How does a small protein grip a greasy surface that is interrupted by charges? Nonpolar patches suit close-fitting hydrocarbon, but a charged group that is covered loses its water and generally needs a partner in return. This site, on an integral membrane protein from the fungal group Dikarya, presents both kinds of surface.

The target sequence, which may be one domain of the protein: MASGAFSSFSPWHIPPLFIASAFTLGGLLPFVNPARAIREFGLPEGIARSQPAHTCFAVYGSRVSIMGVSMWIFYLRGELKTLDTLMALLFWAGVADGYLCWKEGVPGKALFRFFSGLVVGGWGFLGLTSRG

The starting design, a 70-residue minibinder that meets it with two helices: DRPVKNVIITFIIMDILQIIAGIIIYKQGKNDGNADRVADVVKLMIIPGIFSLKIHSKILKEYEEEEEEQ

All structures here are computed, and every statement about binding is a prediction drawn from a modelled interface, not a measurement. Each step makes one mutation in the binder and compares the result with the running best, initially the starting design.

What happens when Leu44Phe puts an aromatic ring on the second helix? The design is predicted to bind about as well as before. Leucine lies against the target's Ile66 and Ser70, and phenylalanine keeps both while reaching Ile73. The added contact brings no clear benefit, so leucine stays.

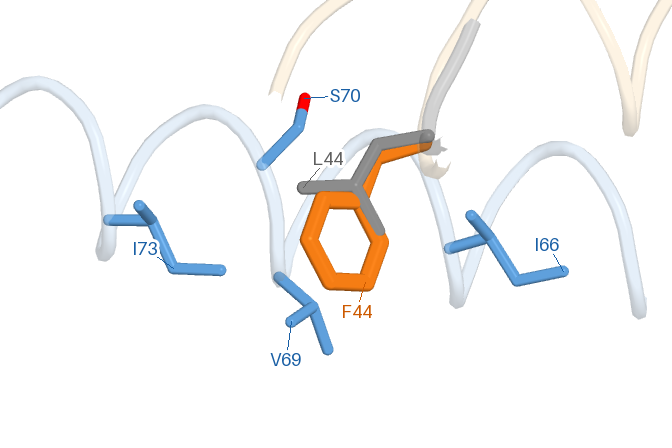
Leu44Phe, with the old side chain in gray, the new one in orange and the target's Ile66, Val69, Ser70 and Ile73 in blue. Each close-up shows one of several predicted models, with close polar atoms joined by dashes; the text goes by what most predictions agree on, which may be fewer bonds.

Does Asn34Thr, a swap of polar residues in the same helix, make a difference? Predicted binding holds level. Asparagine hydrogen-bonds to the target's Glu79, which the shorter threonine only grazes. The binder's Asp36 also loses its salt bridge to target Arg77, but binder Gln28 gains a hydrogen bond to target Thr85, perhaps compensating. The mutation is dropped.

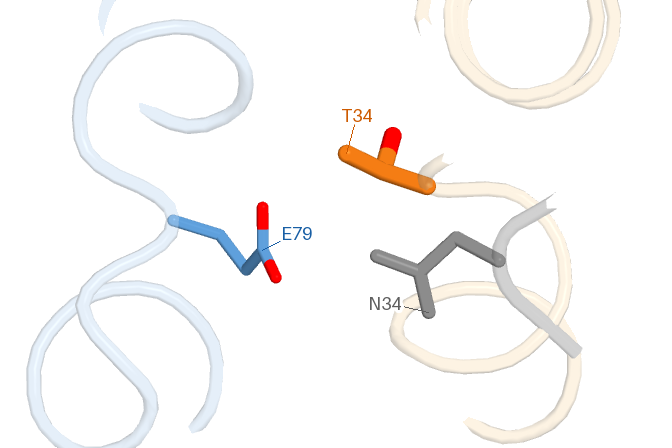
Asn34Thr beside the target's Glu79.

What follows if Tyr63Glu trades a ring for an acid near the binder's C-terminus? Little changes in predicted binding, and tyrosine remains. Either side chain rests on the target's Pro52, which suggests that this contact does not require a ring.

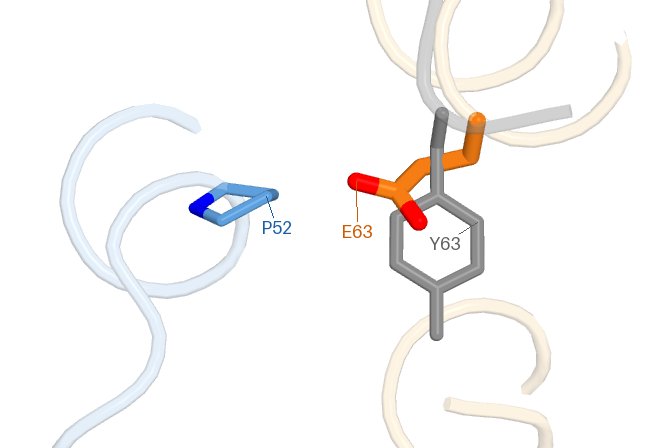
Tyr63Glu with the target's Pro52.

Can one positive charge stand in for another through Arg37Lys, on the second helix? The two versions are predicted to bind similarly. Lysine packs less against the target's Glu79 but preserves the salt bridge to it, as well as the hydrogen bond to target Thr82. That likely explains the tie, and arginine is retained.

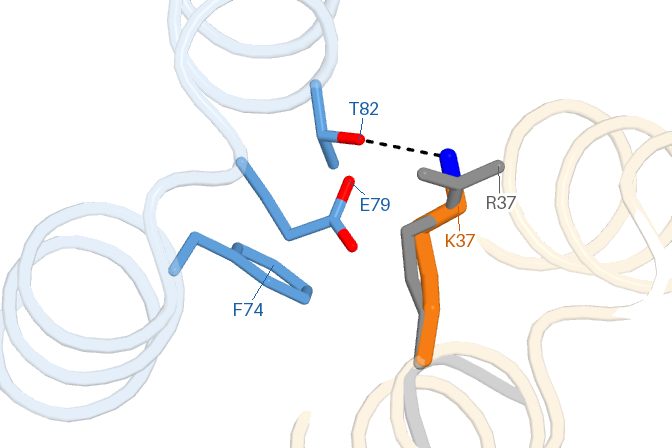
Arg37Lys among the target's Phe74, Glu79 and Thr82.

How does the first helix respond to losing a carbon through Ile24Val? Expected binding is essentially unchanged. Valine, also branched and nonpolar, meets the target's Leu89 as isoleucine does, so the extra carbon appears dispensable. The running best stays as it is.

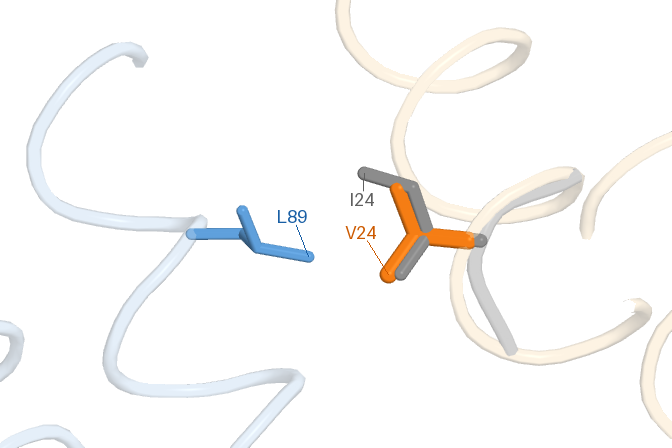
Ile24Val next to the target's Leu89.

And what of shortening a polar side chain one turn along, with Gln28Ser? This variant is predicted to bind neither better nor worse, and is set aside. Glutamine only brushes the target's Thr85 and serine has no lasting contact, so there seems to be little to lose.

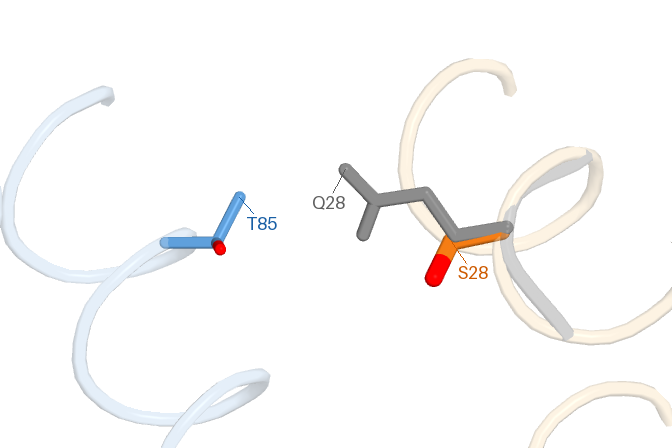
Gln28Ser and the target's Thr85.

Does a ring bearing a hydroxyl, introduced by Leu44Tyr, behave differently from phenylalanine? Predicted binding again matches the running best. Tyrosine adds the target's Ile73 to leucine's contacts with Ile66 and Ser70. The patch seems to accept all three bulky side chains without preference, and leucine keeps its place.

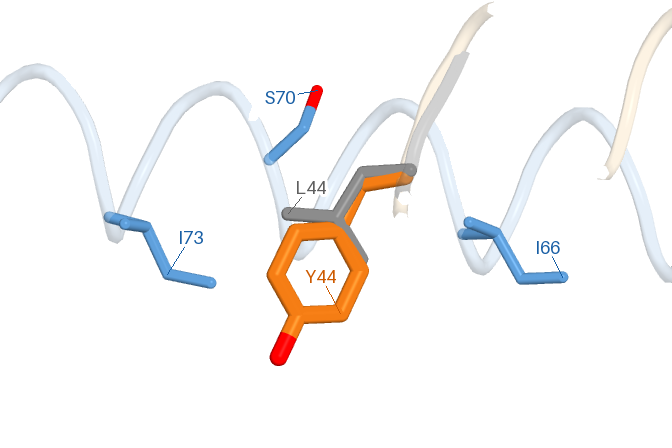
Leu44Tyr facing the target's Ile66, Ser70 and Ile73.

What does Thr10Ile do by making the first helix greasier? It leaves modelled binding about where it was. Threonine already touches the target's Ala96 and Leu100, and isoleucine extends to Tyr99 as well. Touching more of the target need not improve a design, and the mutation is not kept.

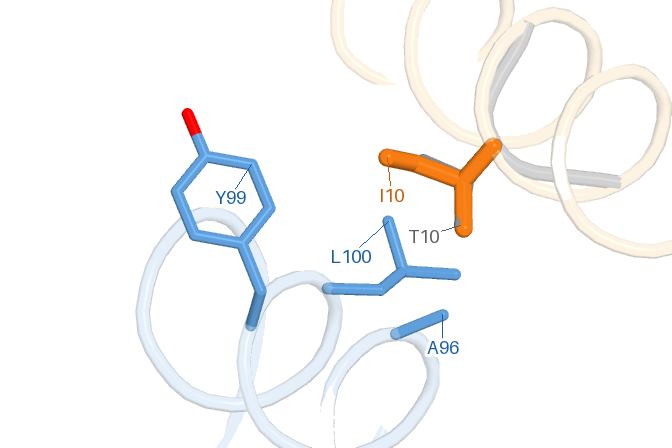
Thr10Ile with the target's Ala96, Tyr99 and Leu100.

How does a new charge in that helix fare, with Ala21Glu? The design is predicted to bind much the same, so alanine stays. Both residues contact the target's Leu89. Glutamate may lay its methylene groups on the leucine while keeping its charged tip exposed.

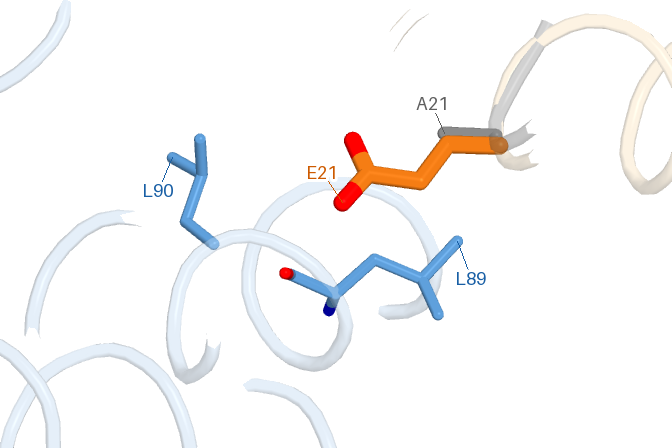
Ala21Glu near the target's Leu89 and Leu90.

What if the acid goes two turns earlier, as Met14Glu? This design is predicted to bind better and becomes the running best. Methionine sits against the target's Tyr60, Ala93 and Ala96. Glutamate keeps the Ala96 contact and forms a salt bridge with target Arg63, which the binder's Asp15 and Gln18 already engage. Pairing with this arginine in largely nonpolar surroundings plausibly outweighs repulsion from the nearby target Asp97. Binder Leu17 and Ile25 also gain contacts, but the same ones appear in earlier steps without benefit.

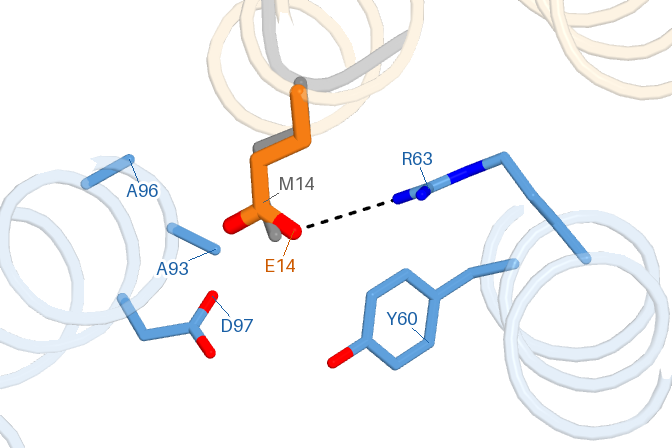
Met14Glu amid the target's Tyr60, Arg63, Ala93, Ala96 and Asp97.

With Glu14 in place, does Val4Ile near the binder's N-terminus matter? It makes no real difference to predicted binding and is left out. Valine skims the target's Ile47, Ser50, Pro52 and Ala53, while isoleucine settles against Ser50. One firmer touch at the edge of the site probably counts for little.

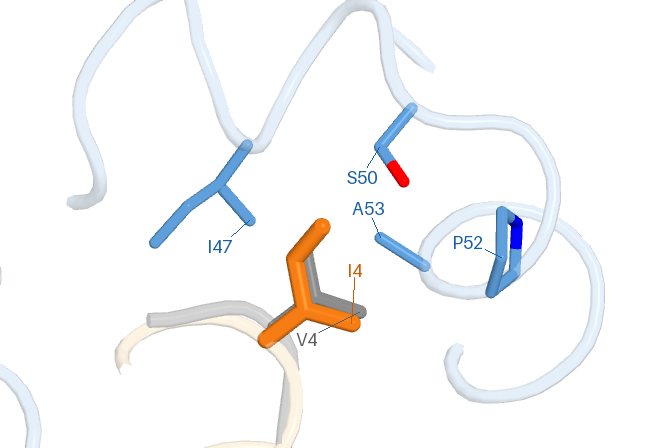
Val4Ile with the target's Ile47, Ser50, Pro52 and Ala53.

What comes of Ile55Glu, which replaces hydrocarbon with an acid on the second helix? The result is predicted to bind better, and Glu55 is carried forward with Glu14. Both side chains lie on the target's Val59, and glutamate makes no salt bridge. Elsewhere, binder Leu44 reaches target Ile73 and binder Ser52 meets target Arg63. A small shift of the helix or longer-range attraction to the arginine is possible, but the contacts do not settle the cause.

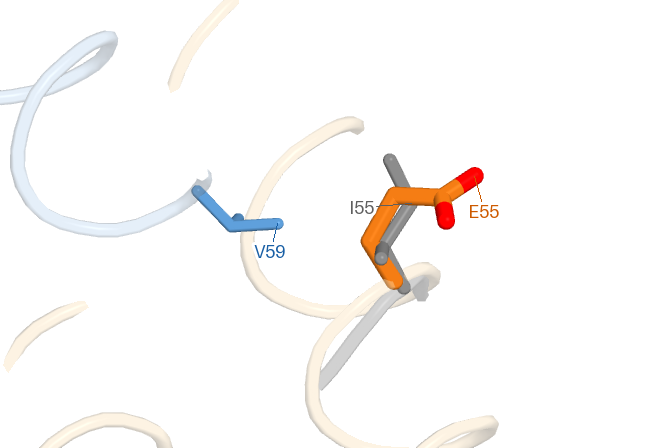
Ile55Glu beside the target's Val59.

What happens when Arg37Ala cuts a long, charged side chain back to a methyl group? Binding is predicted to stay about the same. The salt bridge to target Glu79 and the hydrogen bond to target Thr82 disappear, leaving a backbone hydrogen bond with Glu79. Other nearby polar links go too, while binder Gln28 picks up the target's Lys81 and Thr85. This network seems able to trade one set of contacts for another. The running best keeps arginine.

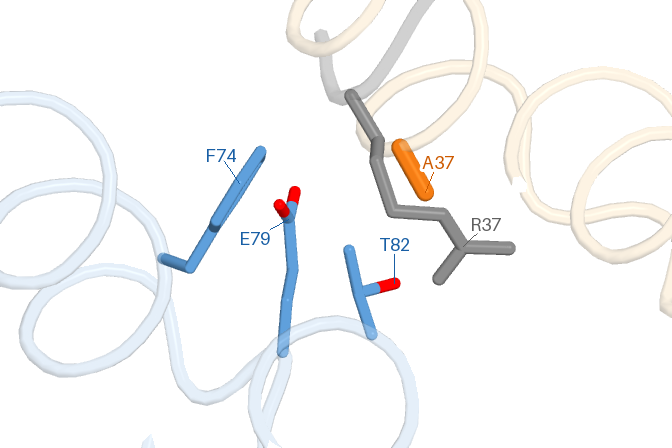
Arg37Ala with the target's Phe74, Glu79 and Thr82.

How does the second helix take to the larger side chain of Ile59Trp? This design is predicted to bind far worse and is discarded. Isoleucine fits against the target's Thr55 and Cys56, and tryptophan adds Val59. However, binder Ser52 loses target Arg63, and binder Val4 moves from target Ile47 to Pro52. Changes on both helices suggest that the rigid ring disturbs how the whole binder sits.

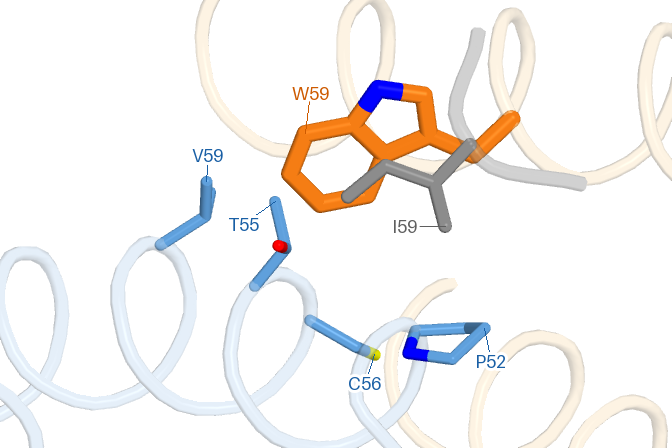
Ile59Trp against the target's Pro52, Thr55, Cys56 and Val59.

What does another acid on that helix do, by way of Ser52Asp? The variant is predicted to bind worse, so serine stays. Serine simply touches the target's Arg63, whereas aspartate forms a salt bridge with it and also contacts Val59. Meanwhile, binder Met45 loses target Met67. Stripping water from a carboxylate here, with the binder's Glu14 and Asp15 already sharing the arginine, may cost more than the new pairing returns.

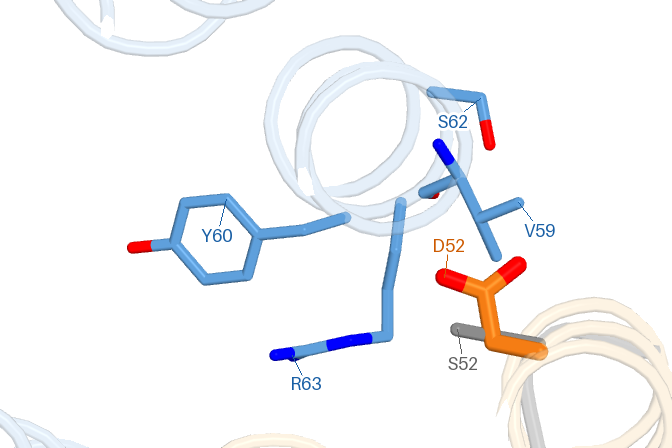
Ser52Asp among the target's Val59, Tyr60, Ser62 and Arg63.

And if aspartate goes one turn earlier, as Pro48Asp? The design is predicted to bind better, and the mutation is kept. Proline contacts the target's Ile66, and aspartate holds that contact while reaching Arg63, though without a salt bridge. Removing proline may relax the helix, and a negative charge near the arginine may help, but this step cannot separate the two. Farther away, binder Gln28 and Asp32 gain polar links to target Thr85 and Lys81, while binder Asp36 and Arg37 lose links to target Arg77 and Thr82.

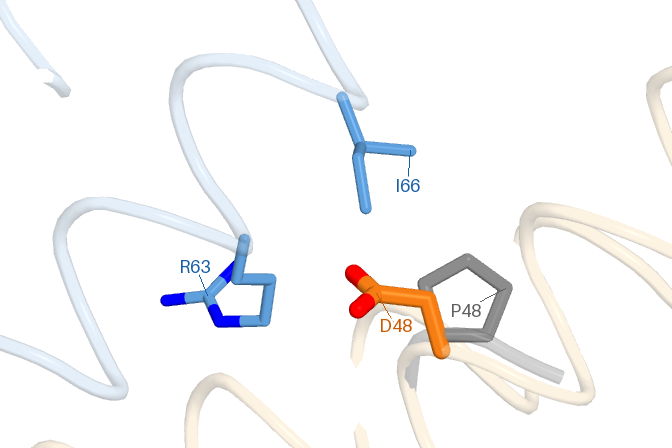
Pro48Asp with the target's Arg63 and Ile66.

The overall best design combines Met14Glu, Ile55Glu and Pro48Asp, and is predicted to bind far better than the starting design.

Its sequence: DRPVKNVIITFIIEDILQIIAGIIIYKQGKNDGNADRVADVVKLMIIDGIFSLKEHSKILKEYEEEEEEQ

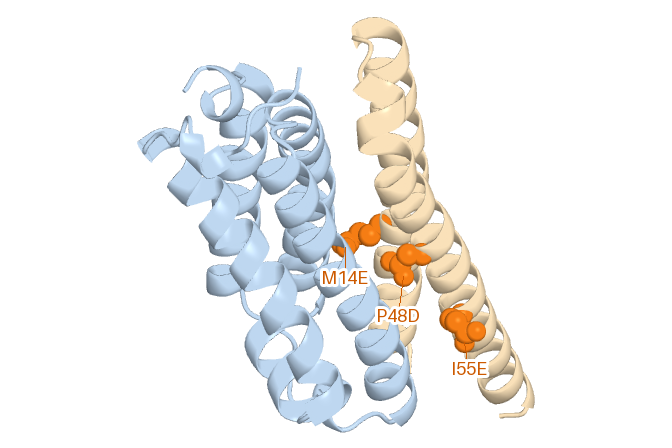
The final complex, with the target in pale blue, the binder in pale orange and the side chains changed by Met14Glu, Pro48Asp and Ile55Glu as orange spheres.

What, then, does this target want from a binder? The predictions favor a nonpolar face with carefully placed polar groups around the target's Arg63. The binder's Glu14 and Asp15 form salt bridges with that arginine, Gln18 hydrogen-bonds to it, and Asp48 lies alongside. Glutamate is also preferred to isoleucine at binder position 55, for less certain reasons.

In the model, the nonpolar face includes the binder's Val7, Phe11, Ile25, Val41, Met45 and Ile59, with Phe11 nestled among the target's Phe41, Cys56, Phe57 and Tyr60. Binder His56 adds a hydrogen bond to the backbone of target Cys56. Of these binder positions only 59 is tested, so the case for the others rests on contacts alone. Binder position 44 accepts leucine or an aromatic ring, and positions 34 and 37, near target Glu79, tolerate the replacements tried.

The predictions favor avoiding tryptophan's bulk at binder position 59, aspartate at 52 and proline at 48. Where an acid sits appears to matter more than whether it adds a salt bridge, and extra contact alone is no sign of better predicted binding.